The starting design was a 75-residue minibinder set against a GSKIP domain-containing protein from Aureobasidium.

Target: MTYEPPEGTVLPTNTFASDLAEISGIRDQILANGFALFPDRSTIEVIVMSAEFPETGWYGARLVDISDRHLLLGRQFAQAVPEALGQLLQETCDAIRDSYLLQNYRSLYPSLT

Starting design: SESAYSVTQEVKKNPDGIITITYKLKKNKDAPKLSEEQREKVARKLKDAFIALASDPDSTLDSIYEAAERIVDNV

Backbone model:
């Protein structure tokens, strides 16, 4: 494996196992939210994008269906990978809340829909 | 005429399950080096393009790659 996390994703203490568990946990929650948001898609993945130019300073986390390469969610950038993942997690939480509120409105007032 | 730079992407799957895509500039042999300010400007244009494409419901990873190529062609 040749991936090395950007310096901003390394914790101040040498806790490599803790970093891996933290990132894996955030990813798992994003995927759970993603499958709830897009139940007809079976190949959703969490992708982190960046440019080598500059080598630091921006990471964008995205929810993607790898079967058709469609971008589903993710609009922000951060200086570190865990922060970018946190932003995507928040976006999925917001989308679930908004979807739930819309469904409840339609259920309560079906004649308006 | 040949472009001074091209875009490549490196795709890696990490132990934490995250897939990373890193967009890289590849300098044509005859092209001058970009200054730090030029490199940052390219990165900002990439960020802006990625944000705009994220708002388009038809966007794909291919749309992003094509936008990156257009930005790099105009360096």
């Amino acid at each position: 494996m040749t991936y090395e996390p950007p310096e901003g994703t390394v914790l101040p203490t040498n806790t490599f196992a803790s970093d891996l568990a933290e990132i894996s946990g955030i990813r798992d929650q994003i995927l759970a939210n993603g499958f709830a948001l897009f139940p007809d898609r079976s190949t959703i993945e969490v992708i982190v994008m960046s440019a080598e130019f500059p080598e630091t300073g921006w990471y964008g986390a995205r929810l993607v269906d790898i079967s058709d390469r469609h971008l589903l969610l993710g609009r922000q950038f951060a200086q570190a990978v865990p922060e970018a993942l946190g932003q995507l997690l928040q976006e999925t939480c917001d989308a679930i809340r908004d979807s739930y509120l819309l469904q409840n409105y339609r259920s309560l007032y079906p004649s308006l829909t | 005429s040949e472009s001074a730079y091209s875009v490549t992407q490196e795709v890696k799957k990490n132990p934490d399950g995250i897939i990373t895509i890193t967009y890289k500039l590849k300098k044509n042999k005859d092209a001058p080096k970009l200054s730090e300010e030029q490199r940052e400007k390219v990165a900002r244009k990439l960020k802006d393009a990625f944000i705009a494409l994220a708002s388009d419901p038809d966007s794909t990873l291919d749309s992003i790659y094509e936008a990156a190529e257009r930005i790099v062609d105009n360096v």

The binder's second strand paired with the target strand from Val46 to Glu52. Its first helix covered target Met49, Trp58 and Phe77, while its second began beside target Arg69. All structures and outcomes here are computed predictions, unverified by experiment.

Each design was built on and compared with the working design, the best so far. Residues belong to the binder unless marked as the target's.

## Design 1

Swapping asparagine 14 to phenylalanine, aspartate 16 to tryptophan, glycine 17 to glutamate and tyrosine 23 to threonine left a far weaker predicted binder. Trp16 lost the aspartate's contact with target Ser24, and Ile19 lost its backbone hydrogen bond to target Val46, suggesting that the strand pairing had frayed.

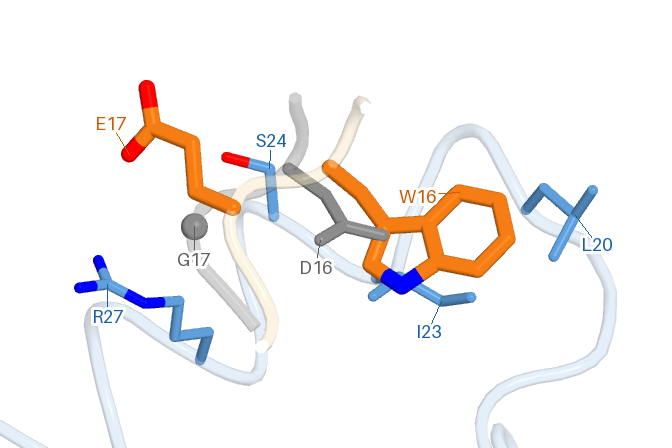
Aspartate 16 to tryptophan and glycine 17 to glutamate, old side chains gray and new orange, with target Leu20, Ile23, Ser24 and Arg27 in blue. Throughout, dashed lines are the polar contacts of just the one model drawn; the text goes by what most predictions agree on, which may be fewer bonds.

## Design 2

The variant with isoleucine 51 to methionine and threonine 60 to glutamate was predicted to bind worse. Met51 still met target Phe77, but Glu60 only grazed target Arg69, where threonine had rested. Their opposite charges produced no salt bridge.

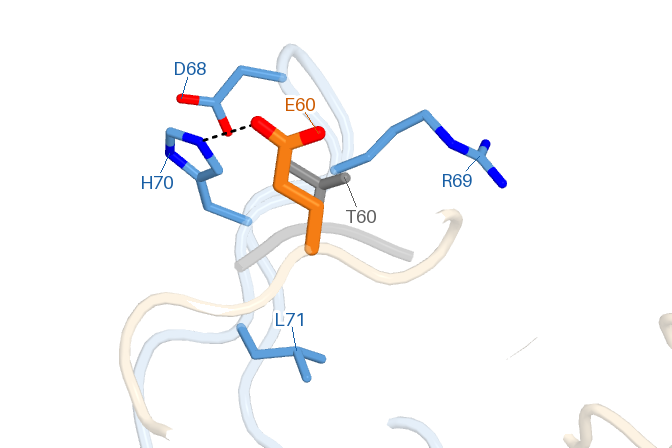
Threonine 60 to glutamate, beside target Arg69 and His70.

## Design 3

Modelled with lysine 12 to asparagine, proline 15 to methionine, glutamate 40 to isoleucine and threonine 60 to isoleucine, the binder seemed far weaker. None of the new residues settled against the target, and position 60 again let go of target Arg69.

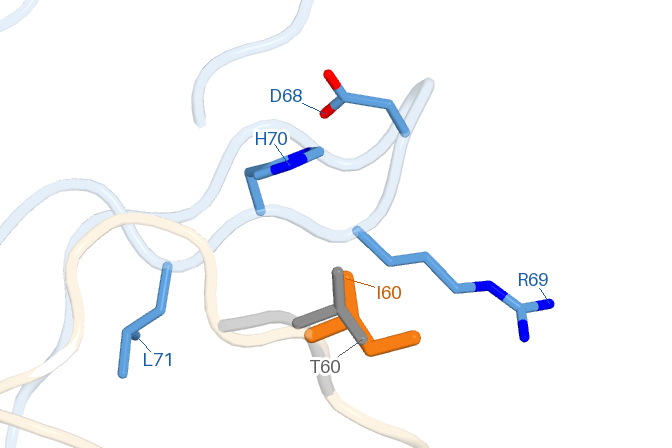
Threonine 60 to isoleucine, with target Asp68 through Leu71.

## Design 4

The predicted consequence of isoleucine 19 to valine, leucine 46 to tyrosine, lysine 47 to tyrosine and serine 59 to valine was weakened binding. Tyr46 gained a hold on target Ala51 and Phe53, but the shorter Val19 lost contact with target Glu45 and the backbone bond to target Val46.

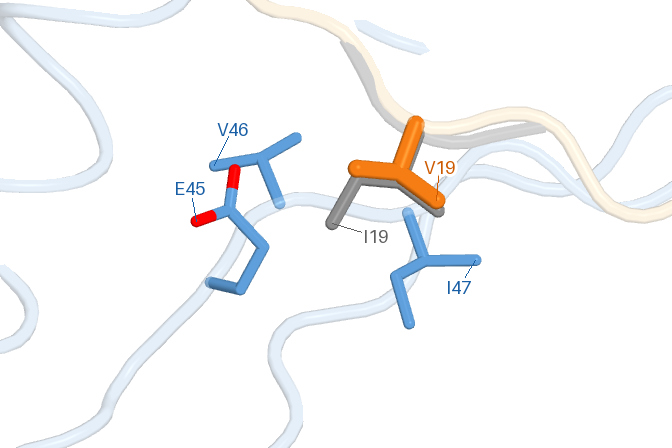
Isoleucine 19 to valine, beside target Glu45, Val46 and Ile47.

## Design 5

With asparagine 14 to leucine, isoleucine 19 to valine, lysine 24 to arginine and aspartate 62 to threonine, computed binding was far looser than the working design's. Arg24 formed a salt bridge with target Glu52, but Thr62 reduced the one with target Arg69 to a hydrogen bond. Val19 again failed to pair with target Val46.

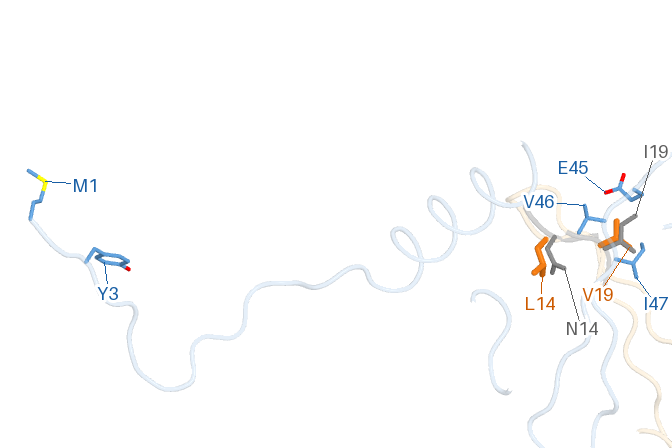
Isoleucine 19 to valine and asparagine 14 to leucine, with target Tyr3, Glu45 and Ile47.

## Design 6

Swapping aspartate 16 to asparagine, isoleucine 51 to arginine, leucine 61 to phenylalanine and isoleucine 64 to leucine gave a weaker predicted binder. Phe61 newly reached target Ile47, Ile66 and Leu71, yet Pro57 lost its bond to target His70 and Asp62 no longer nestled against target Arg69. The ring may have crowded its neighbours.

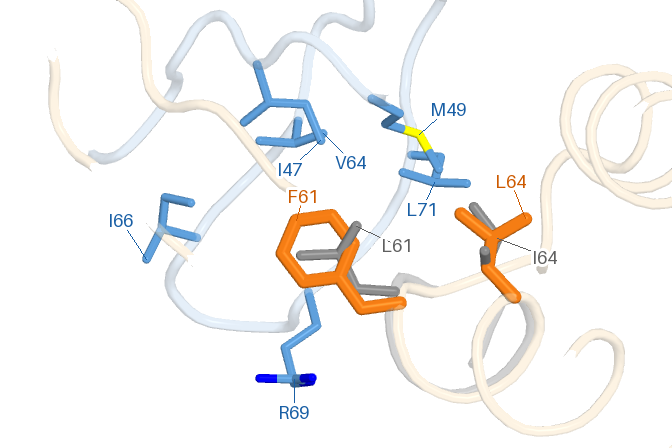
Leucine 61 to phenylalanine and isoleucine 64 to leucine, among target Ile47, Met49, Val64 and Leu71.

## Design 7

The variant with aspartate 16 to glutamine and tyrosine 23 to phenylalanine bound worse in the model. Phe23 kept its backbone bonds and added contact with target Ala51, but Gln16 left target Ser24, and both Ile18 and Ile19 released target Val46.

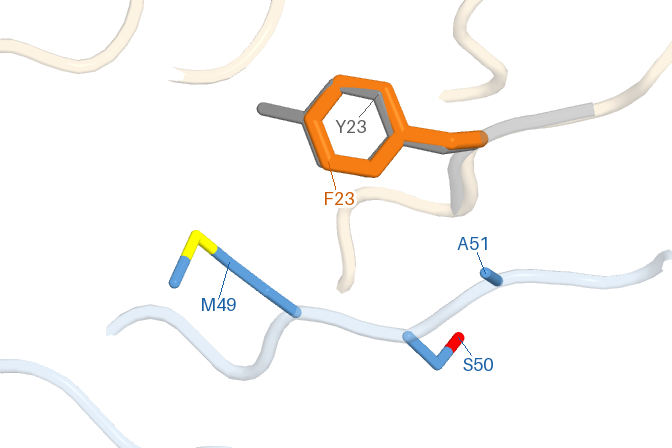
Tyrosine 23 to phenylalanine, beside target Met49, Ser50 and Ala51.

## Design 8

Modelled with lysine 12 to asparagine, threonine 20 to leucine, glutamate 40 to tryptophan and leucine 61 to tryptophan, the binder appeared weaker. Leu20 settled on target Val48, Trp40 on target Pro54, and Trp61 extended to target Ile47 and Ile66. Asp62 again lost its close fit with target Arg69, consistent with crowding.

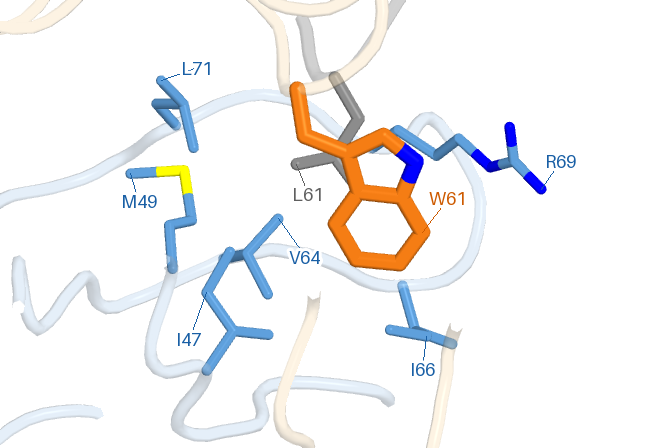
Leucine 61 to tryptophan, among target Ile47, Val64, Ile66 and Arg69.

## Design 9

The computed consequence of aspartate 16 to glycine, phenylalanine 50 to aspartate, alanine 54 to valine and aspartate 58 to asparagine was weaker binding. Gly16 only skimmed the target helix, and Asp50 gave up target Met49 and Trp58. A charge probably suited that hydrophobic patch poorly.

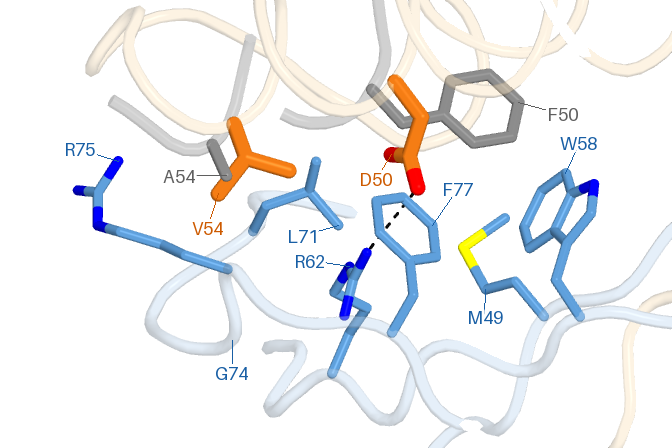
Phenylalanine 50 to aspartate and alanine 54 to valine, with target Met49, Trp58, Arg75 and Phe77.

## Design 10

With arginine 39 to lysine and aspartate 58 to glutamate, predicted binding was about on par with the working design, which remained the starting sequence. Both swaps conserved charge. Position 39 shifted from target Phe53 to target Pro54, and position 58 stayed peripheral.

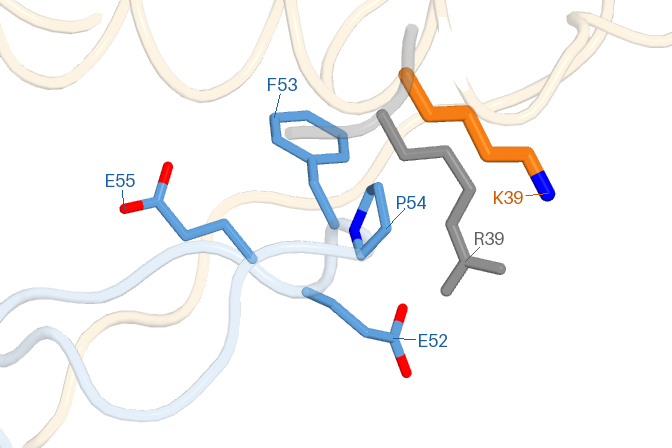
Arginine 39 to lysine, beside target Phe53 and Pro54.

## Design 11

Swapping isoleucine 21 to phenylalanine and leucine 25 to lysine made a stronger predicted binder, which became the working design. Phe21 still lay against target Ile47, and Lys25 against target Phe53. The gain may have come from nearby adjustments: Gln9 now hydrogen-bonded to target Arg69 and Thr22 to target Ser50, while Tyr23 reached target Phe53.

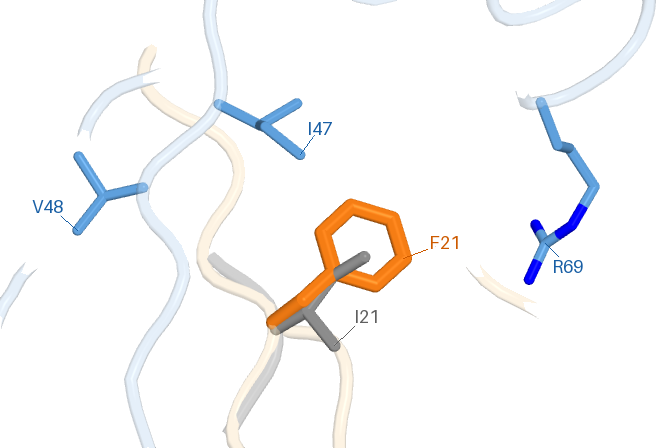
Isoleucine 21 to phenylalanine, with target Ile47, Val48 and Arg69.

## Design 12

The variant with lysine 25 to leucine and proline 57 to glycine was expected to bind worse. Leu25 kept target Phe53, and Gly57 lost only a glancing contact. Perhaps more importantly, Gln9 released target Arg69, and Tyr23 left target Ala51 and Phe53.

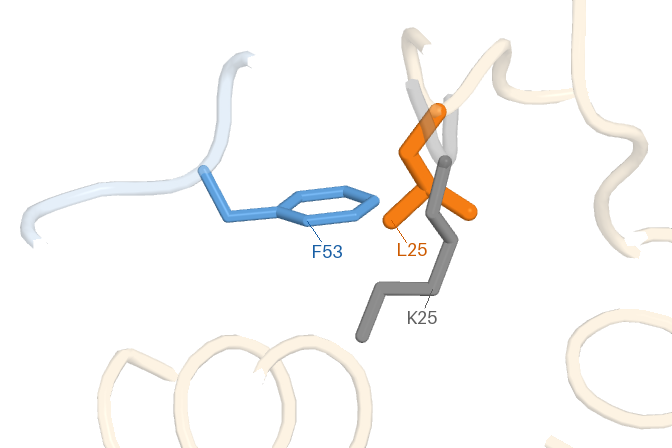
Lysine 25 to leucine, beside target Phe53.

## Design 13

Modelled with proline 15 to aspartate and alanine 54 to serine, the binder seemed weaker. Asp15 stayed marginal, like the proline. Ser54 kept target Met49 and Arg62 but lost target Phe77, and neighbouring Ser55 lost its hydrogen bond to the backbone of target Arg75.

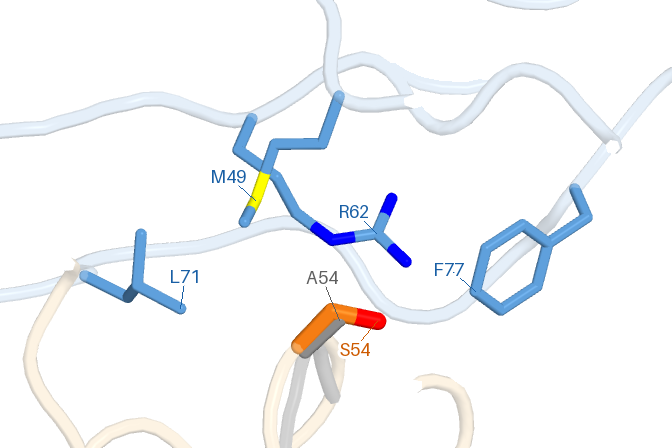
Alanine 54 to serine, with target Met49, Arg62 and Phe77.

## Design 14

The predicted consequence of phenylalanine 21 to glutamine and serine 55 to asparagine was greatly weakened binding. Gln21 preserved its backbone pairing but lost target Ile47, plausibly because a polar amide covers a hydrophobic side chain poorly. Asn55 lost the serine's bond to target Arg75.

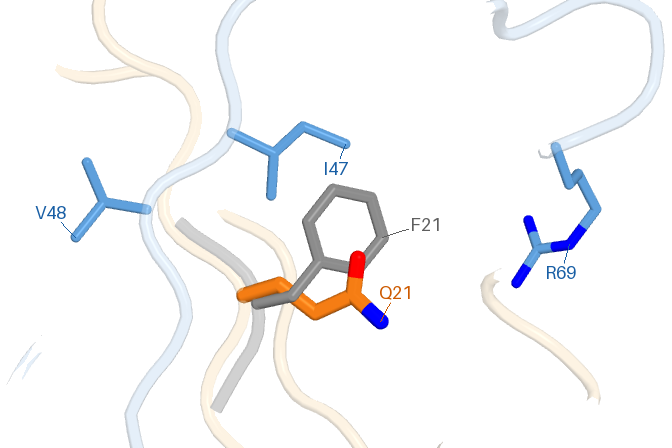
Phenylalanine 21 to glutamine, with target Ile47, Val48 and Arg69.

## Design 15

With phenylalanine 21 to valine, lysine 47 to methionine, alanine 54 to serine and proline 57 to glycine, computed binding was tighter, and all four swaps entered the working design. Val21, a good strand former, kept target Ile47, which Ile19 also regained. Met47 rested on target Ala51, whereas lysine had only brushed target Phe53, and the Gly57 backbone bonded to target His70. Ser54 kept target Met49 and Arg62. Both Ser54 and Gly57 had appeared in losing designs, so their value may have depended on context.

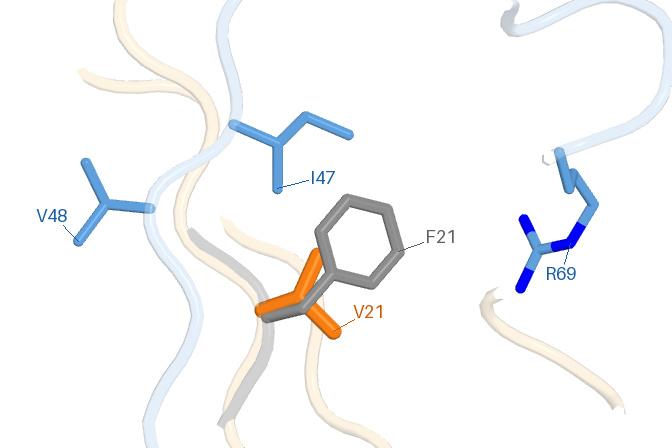
Phenylalanine 21 to valine, with target Ile47, Val48 and Arg69.

## Design 16

Swapping valine 21 to alanine and leucine 61 to aspartate left a far weaker predicted binder, which could not be placed reliably on the target. Valine had covered target Ile47, and leucine target Met49 and Leu71. Shrinking one and charging the other probably removed hydrophobic anchorage.

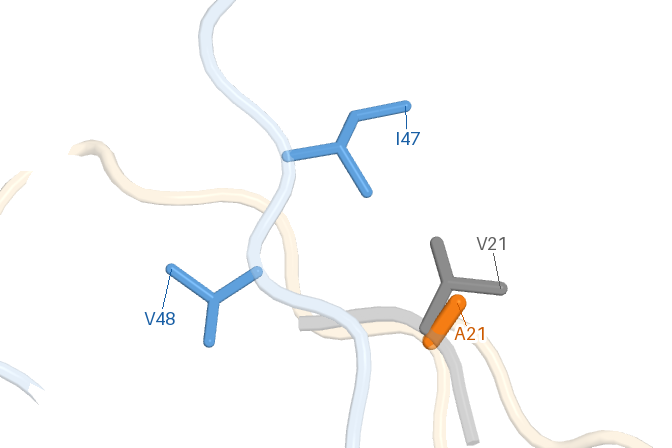
Valine 21 to alanine, with target Ile47 and Val48.

## Design 17

The variant with lysine 25 to leucine, phenylalanine 50 to leucine, tyrosine 65 to phenylalanine and alanine 68 to leucine was predicted to bind about equally, and was not kept. Leu50 retained only target Phe77, but Met47 joined it there and Ala43 reached target Phe53, perhaps compensating. Leu25 kept its contact, and positions 65 and 68 stayed off the interface.

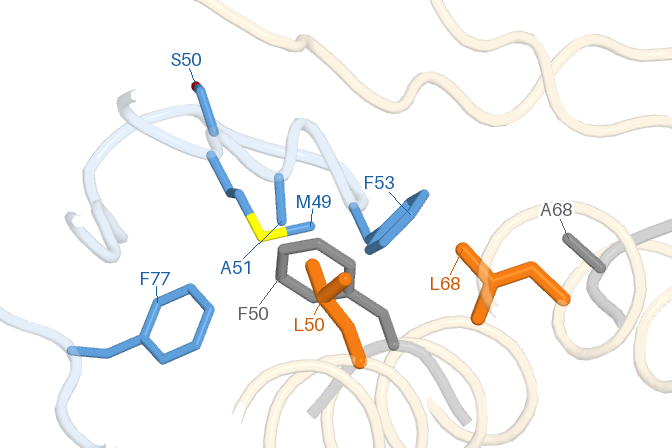
Phenylalanine 50 to leucine and alanine 68 to leucine, with target Met49, Ala51 and Phe77.

## Design 18

Modelled with valine 21 to isoleucine, lysine 25 to leucine, isoleucine 51 to glutamate and serine 54 to alanine, the binder appeared weaker. Positions 21 and 25 held their contacts, but Glu51 largely withdrew from target Phe77, probably a poor partner for a carboxylate. Ala54 traded target Met49 and Arg62 for target Arg75.

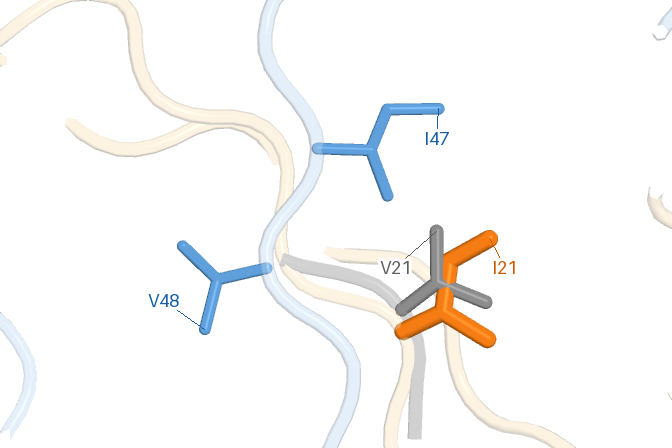
Valine 21 to isoleucine, beside target Ile47 and Val48.

## Design 19

The predicted consequence of serine 54 to alanine and leucine 61 to isoleucine was roughly preserved binding, so the working design stood. Ala54 shifted to target Phe77 and Ile61 to target Ile47, while their backbone bonds to target Arg62 and Arg69 survived.

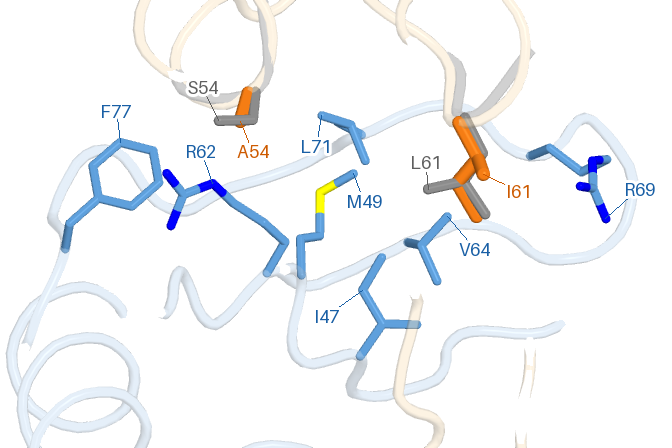
Leucine 61 to isoleucine and serine 54 to alanine, with target Ile47, Arg62, Arg69 and Phe77.

## What the target wanted

Design 15 was the overall best, with a confidently modelled interface and far better predicted binding than the start. It carried Val21, Lys25, Met47, Ser54 and Gly57.

Final design: SESAYSVTQEVKKNPDGIITVTYKKKKNKDAPKLSEEQREKVARKLMDAFIALSSDGDSTLDSIYEAAERIVDNV

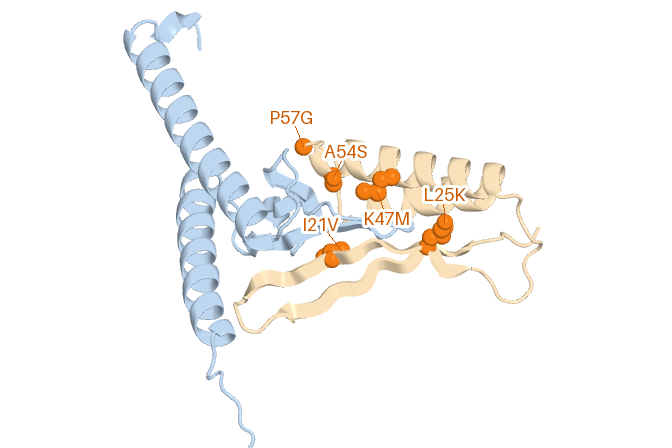
The final complex, target pale blue and binder pale orange, with side chains that differ from the start as orange spheres.

No swap was tested alone, so these preferences are inferences. The predictions favored backbone pairing of binder positions 19, 21 and 23 with target Val46 through Glu52. Over target Ile47, they favored isoleucine at 19 and a hydrophobic residue such as valine or phenylalanine at 21, with Tyr23 and Lys25 meeting target Phe53 farther along.

On the helices, they favored hydrophobic side chains at 47, 50 and 51, facing target Met49, Ala51 and Phe77, and a small residue at 54. Around target Arg69, they favored Thr60, leucine or isoleucine at 61, and the negative charge of Asp62.

They argued against alanine or glutamine at 21, acidic residues at 50, 51 or 61, aromatic rings at 61, and replacing Asp16. Extra contact from bulkier side chains often failed to help when existing contacts were lost alongside it.